Designing a minibinder against a WbuC cupin domain

How can a small protein grip a surface that mixes charged side chains, exposed backbone and oily patches? The target, the cupin fold metalloprotein WbuC from Pseudomonadota, presents basic K18 and R21, a polar strand from R23 to N27, and loops bearing P20, Y123, L126 and F131. Polar groups buried here need partners to replace the water they lose. All structures and outcomes below are computed, and no affinity is measured.

Target: MKRIQASDLAALSRDASKAPRRRSNLNLHPELADPVQRLLNAIEPGSYVPPHRHGSPAKWELFVILSGAIAVLIFDGEGKVLERVELDADGPTRMVEIPPAAWHSAVALRAGTVVLEVKPGPYAALASEDFASWAPKDGTEEAAALVERLARAGVGECLG

Starting binder, 86 residues: MSVKLTLKAEEKKDAKSALQPFTLGGKKYVVEAYAYKTEDGYGWQAQVFPASEDADGYADINQQVQFKKKVSFDPEKNEFVVEIED

In silico complex, binder last:
């Protein structure tokens, strides 16, 4: 039996706050080959999640908020925001499922944000075409600017 | 299977870091080692990500891989040593 306690979430958030990508995850699946991937993802404000899709093969992805708050965005192929859902551990919306192959990103709205992510396995590396071509690569000044826009972006806004 | 990497640190805004592709068990990964200032010197750690082709630095950046690893940082040499075990 694997047990995750509040102190484990806090420790993961501390690790995330010190990492260059401002994220740290803890895999609950014992192997990449597991038929169900399930992981904790500690995400701090300022962390850039490049807009991407799980399209090879097409996979759904479930996000469940455990601590903090996060915005989950769905885009069209050109960077227009089609949907925005805010998850908040202290609020009414606690989970969202991203449909298979949907272009999406997420941005932490509060320090100490941790989500549970669940998606079909086995692990499959993203292909280059599964990163949105309109979005900057991680580690660039353009990426830092986009993460600030993602935090505020509403439905209908064009980020591409 | 295991790999030992020596990485030269680069100065970033609030940290020192190094990013290097590697292969283990026939699969490609990227390791990012980093050091951050503490009251008494530096703390350090590394994260491993699955890699896409040719080390764009973008494997699945939303999914860190949990390998057994040992990380050290030498601030005088400005170098990380990372040992990663499958």
């Amino acid at each position: 039996m694997k047990r995750i306690q509040a102190s484990d979430l806090a420790a993961l958030s501390r690790d995330a706050s010190k990492a260059p990508r401002r994220r740290s995850n803890l895999n609950l699946h014992p192997e990449l080959a597991d038929p169900v991937q399930r992981l904790l993802n500690a995400i701090e404000p300022g962390s850039y999640v490049p807009p991407h899709r799980h399209g090879s093969p097409a996979k759904w992805e479930l996000f469940v908020i455990l601590s903090g708050a996060i915005a989950v965005l769905i885009f069209d192929g050109e960077g227009k925001v089609l949907e925005r859902v805010e998850l908040d551990a202290d609020g009414p919306t606690r989970m969202v499922e991203i449909p298979p192959a949907a272009w999406h990103s997420a941005v932490a709205l509060r320090a100490g944000t941790v989500v549970l992510e669940v998606k079909p396995g086995p692990y499959a590396a993203l292909a280059s075409e599964d990163f949105a071509s309109w979005a900057p690569k991680d580690g660039t000044e353009e990426a830092a600017a986009l993460v600030e826009r993602l935090a505020r972006a509403g439905v209908g806004e064009c980020l591409g | 299977m295991s790999v030992k990497l020596t990485l030269k640190a680069e100065e970033k805004k609030d940290a020192k870091s190094a990013l290097q592709p590697f292969t283990l068990g026939g699969k490609k990964y990227v390791v990012e080692a980093y050091a951050y200032k503490t009251e008494d010197g530096y703390g350090w750690q590394a994260q491993v990500f699955p890699a896409s082709e040719d080390a764009d630095g973008y494997a699945d950046i939303n999914q860190q891989v949990q390998f057994k690893k040992k990380v050290s940082f030498d601030p005088e040499k400005n170098e990380f040593v990372v040992e990663i075990e499958d």

Substitutions always refer to the binder. Each trial modifies the current lead, initially the starting design.

1. With I61L+N62S+Q64R in the binder's loop, is binding tightened or loosened? Result: Loosened, by the look of the prediction. Position 61 trades contacts with target R23 and P50 for R21 and N25, and position 62 loses its hydrogen bond to target H52. R64 adds a bond to the target's N25 backbone, but binder Q47 releases the R23 backbone. No single substitution can be blamed, and the starting design stays.

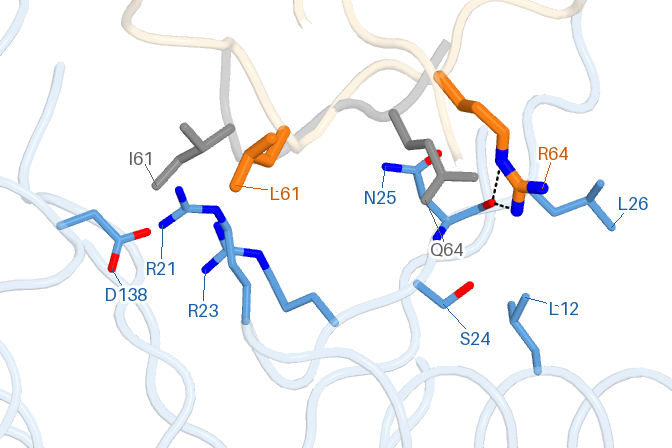
Q64R and I61L near target R21, R23 and N25, with old side chains gray, new ones orange and target residues blue. Dashes in these pictures mark polar contacts in a single prediction; the description keeps to bonds found in a majority of the models.

2. Is my colleague right that the loop variant S52L binds more poorly than the current lead? Result: No, it is predicted to bind more strongly. Serine only grazes target L126, whereas leucine rests against both L126 and F131. Neighboring binder residues E53 and D54 gain hydrogen bonds to the target backbone at L126 and S128. Covering this oily patch probably helps seat the loop. S52L is carried forward.

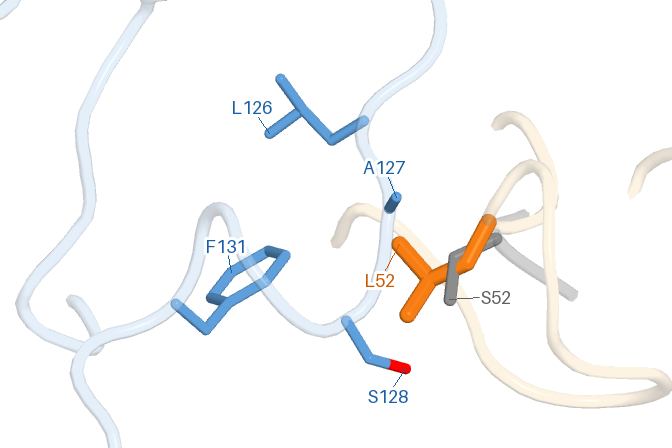
S52L beside target L126 and F131.

3. D60N, in the same loop: keep or toss? Result: Toss; predicted binding worsens sharply. Aspartate hydrogen-bonds to target Y123 and lies against L126, while asparagine hardly reaches either. Binder D54 also loses its bonds to target S128. The two side chains are similar in size, so the charged carboxylate, a better acceptor for tyrosine's hydroxyl, probably matters.

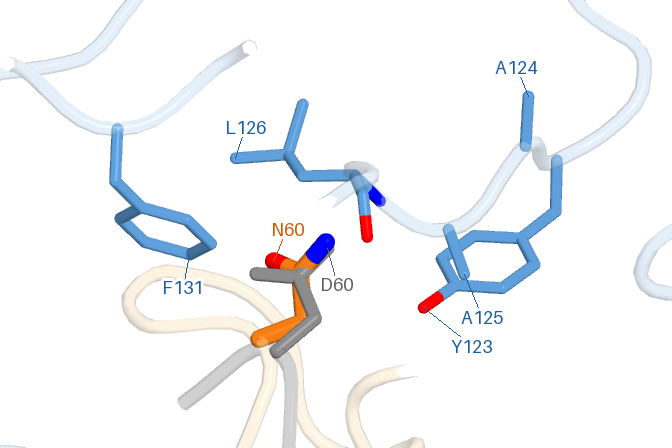
D60N beside target Y123, L126 and F131.

4. Does A15L+I61P+Q64E, changing strand 3 and the loop, tighten or loosen binding? Result: It tightens binding in the model. L15 reaches target P20, where alanine has no lasting contact. P61 nestles among target P50, H52, L126 and F131, and its backbone hydrogen-bonds to R21 and R23. E64 adds hydrogen bonding to target N25. Binder E32 loses its salt bridge to target R21. The credit cannot be divided here, and all three substitutions enter the current lead.

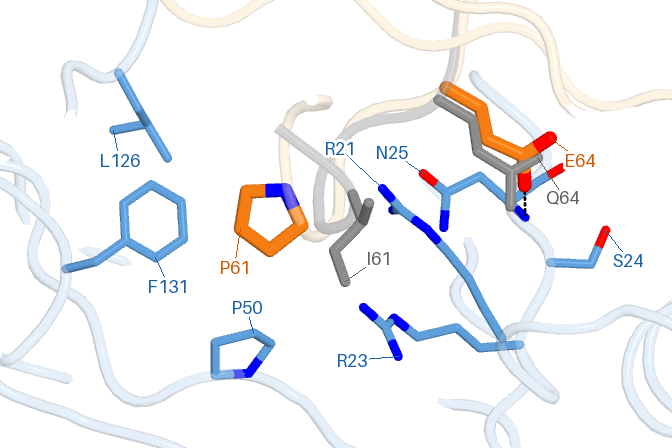
I61P and Q64E near target R21, R23, N25, P50, L126 and F131.

5. Is it true that P61V binds more poorly than the current lead? Result: Yes, according to the prediction. Valine keeps target P50 and the backbone bond to R23, but loses H52, L126, F131 and the backbone bond to R21. Proline's ring restricts the backbone and may hold the loop in a shape that fits this surface. P61 stays.

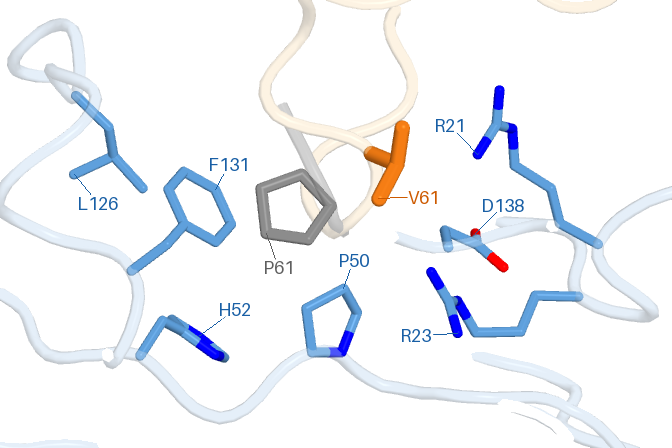
P61V among target R21, R23, P50, H52, L126 and F131.

6. E53Q, in the loop: keep or toss? Result: Either; predicted binding is about the same. Glutamine preserves the backbone-to-backbone bond with target L126 and the contact with A127. It adds a hydrogen bond to the A125 backbone without evident benefit. The charge at binder position 53 seems dispensable, and the current lead retains E53.

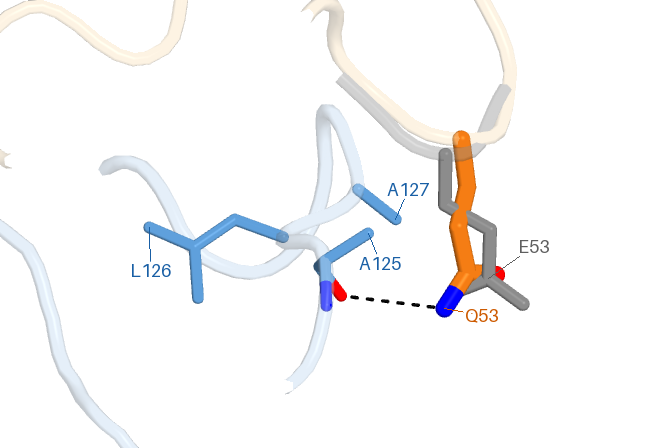
E53Q beside target A125, L126 and A127.

7. With F49L+P61G+E64G, spanning strand 5 and the loop, is binding tightened or loosened? Result: Greatly loosened, the model suggests. L49 still meets target R21, but G61 gives up all of proline's packing, and G64 keeps only a backbone bond to target N25. Binder D60 also loses its bond to target Y123. The glycines plausibly leave the loop too flexible and underfilled, though no substitution is isolated. None is kept.

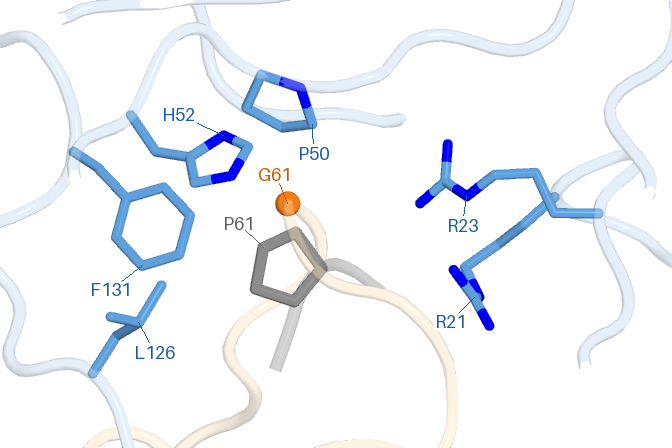
P61G near target R21, R23, P50, H52, L126 and F131.

8. Does the loop variant D54T+P61N+E64H bind more poorly, as my colleague thinks? Result: Yes, its predicted binding is much weaker. T54 touches target S128 without aspartate's hydrogen bonds. N61 bonds to target R21 and R23 but leaves H52, L126 and F131. H64 preserves most of glutamate's contacts, so the changes at 54 and 61 are the likelier causes. The current lead stands.

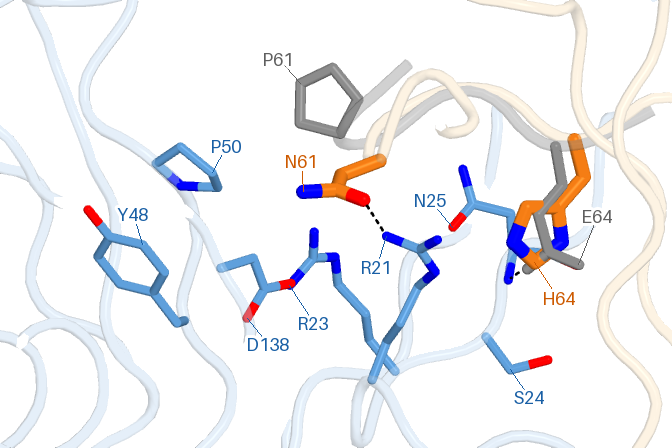
P61N and E64H near target R21, R23, S24, N25 and P50.

9. E53F: keep or toss, as far as binding goes? Result: Either; the computed outcome is comparable. Phenylalanine lies against target A127, S128 and F131, but the backbone bond to L126 disappears, as does binder L52's contact with L126. New packing may offset those losses. Position 53 appears tolerant, and E53 remains.

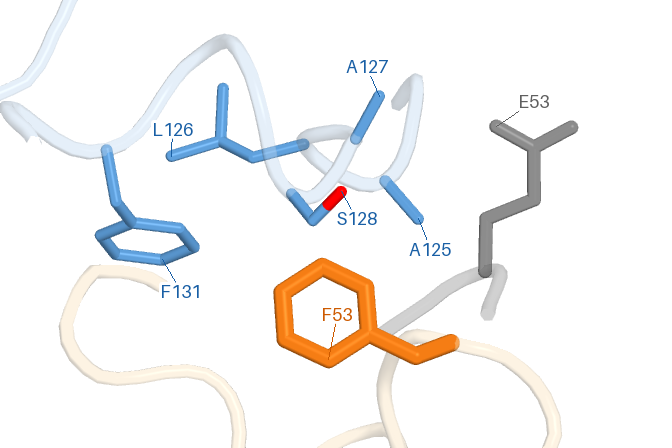
E53F beside target L126, A127, S128 and F131.

10. With E64L, is binding tightened or loosened? Result: Loosened, as modelled. Leucine still lies along target S24 and N25, and its backbone still bonds to N25 and N27. Its side chain, however, cannot hydrogen-bond to the N25 backbone as glutamate's does. That suggests a polar partner is useful beside this strand, so E64 stays.

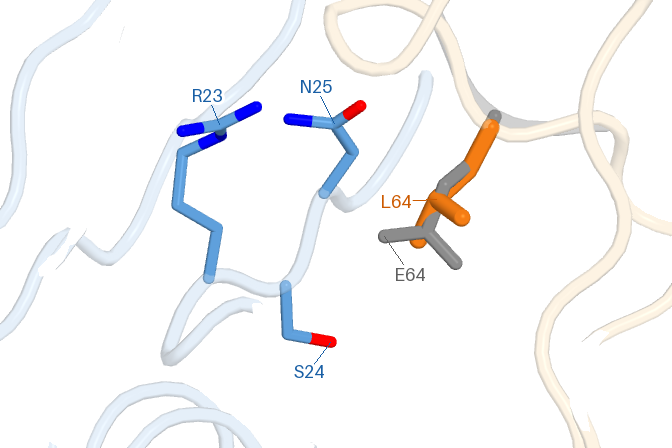
E64L beside target R23, S24 and N25.

11. Is E53N+D54N+D60N a poorer binder than the current lead? Result: Yes, it is expected to be far poorer. With these loop carboxylates replaced by amides, positions 53 and 54 merely brush target S128, and position 60 loses its bonds to target R21 and Y123. D60N alone is damaging in trial 3 and could explain much of this, leaving the cost of D54N uncertain. The variant is dropped.

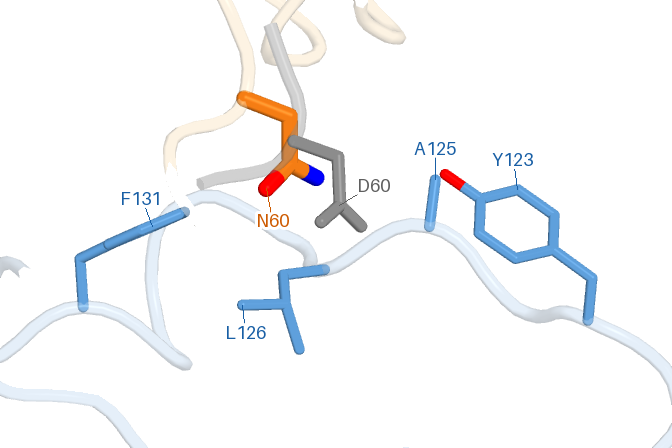
D60N near target Y123, A125, L126 and F131.

12. A59V, in the loop: keep or toss? Result: Toss; modelled binding worsens. Both side chains only skim target R21, so direct contacts do not explain the result. Elsewhere, binder E53 loses its backbone bond to target L126, and binder D54 approaches the like-charged target E129. The branched valine may shift the loop.

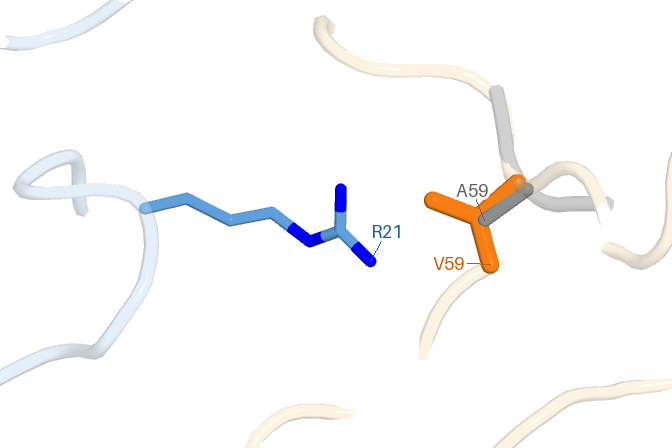
A59V near target R21.

13. Does Q47M, in strand 5, tighten or loosen binding? Result: It loosens predicted binding considerably. Glutamine hydrogen-bonds to the target's R23 backbone, while methionine settles against A19 instead. Binder D60 and P61 also lose their backbone bonds to target R21. A nonpolar contact apparently cannot replace this polar anchor, and Q47 stays.

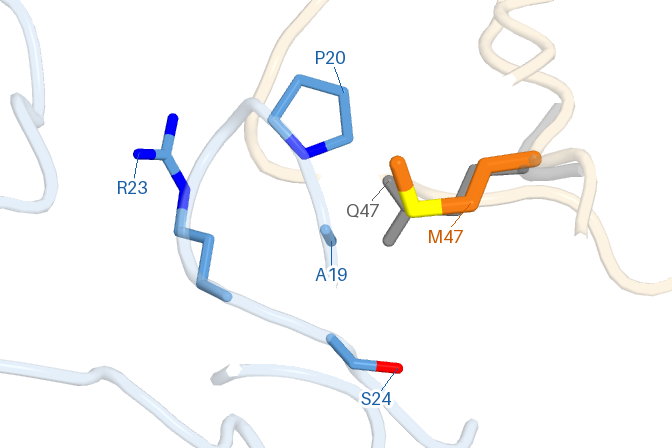
Q47M near target A19, P20 and R23.

14. Is my colleague right that Y36D, in strand 4, binds more poorly? Result: Yes, the prediction agrees. Tyrosine lies against target K18, whereas the shorter aspartate scarcely reaches it and forms no salt bridge. Lysine has a long hydrocarbon stem, which a broad ring probably covers better. Y36 is retained.

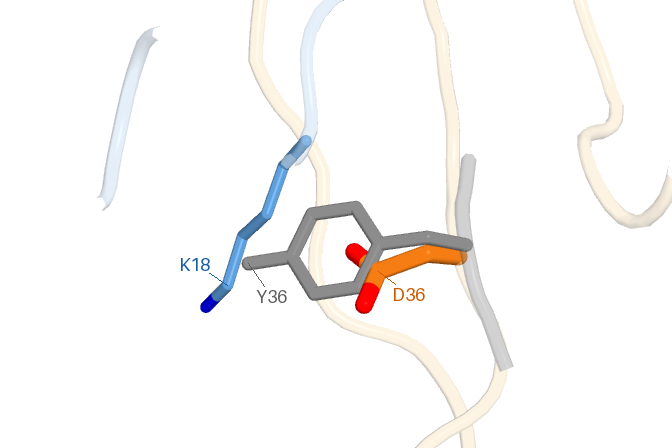
Y36D beside target K18.

15. L15F+E32D+L52F, in strands 3 and 4 and the loop: keep or toss? Result: Toss; predicted binding falls steeply. F15 still meets target P20, but the shortened D32 nearly loses it. F52 retains target L126 and F131, yet binder E53 and D54 lose their bonds to the target backbone. The larger ring may displace those neighbors, though the three effects cannot be separated.

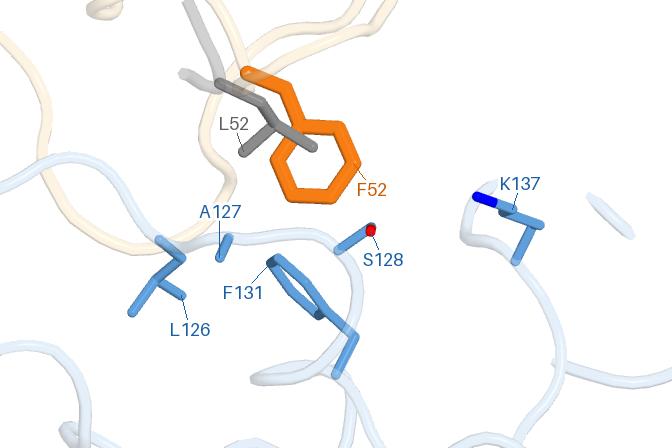
L52F near target L126, A127, S128 and F131.

The best design is the lead from trial 4, carrying A15L+S52L+I61P+Q64E. It is predicted to bind far better than the start, and its interface is modelled with confidence.

Final binder: MSVKLTLKAEEKKDLKSALQPFTLGGKKYVVEAYAYKTEDGYGWQAQVFPALEDADGYADPNQEVQFKKKVSFDPEKNEFVVEIED

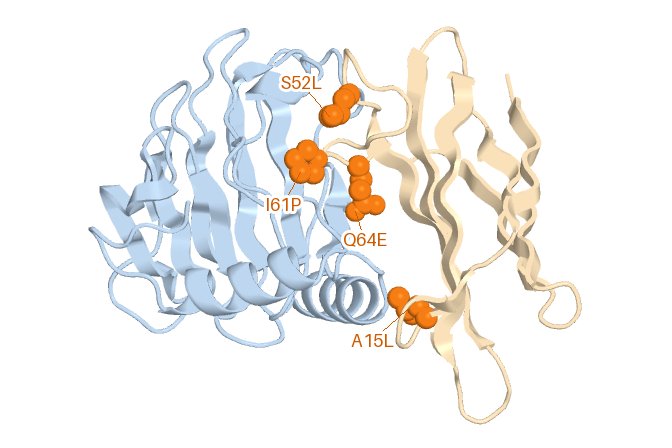
The final complex, with the target pale blue, the binder pale orange and side chains that differ from the start shown as orange spheres.

What does this target want from a binder? The predictions favor a well-shaped loop with leucine at 52 against target L126 and F131, and proline at 61 against target P50, H52, L126 and F131. They favor aspartate at 60 for target Y123, glutamine at 47 for the R23 backbone, glutamate at 64 for the N25 backbone, and tyrosine at 36 against K18. Binder L15 on target P20 and binder D54 on target S128 also belong to the best interface, although neither is tested alone. Binder N62, Q63 and Q66 supply further hydrogen bonds around target N25 and N27, while position 53 accepts glutamate, glutamine or phenylalanine.

The predictions disfavor an amide at 60, nonpolar replacements at 47 or 64, valine at 59 or 61, and aspartate at 36. Restoring the salt bridge between binder E32 and target R21 is no assurance of progress, since it reappears in several variants predicted to bind more weakly.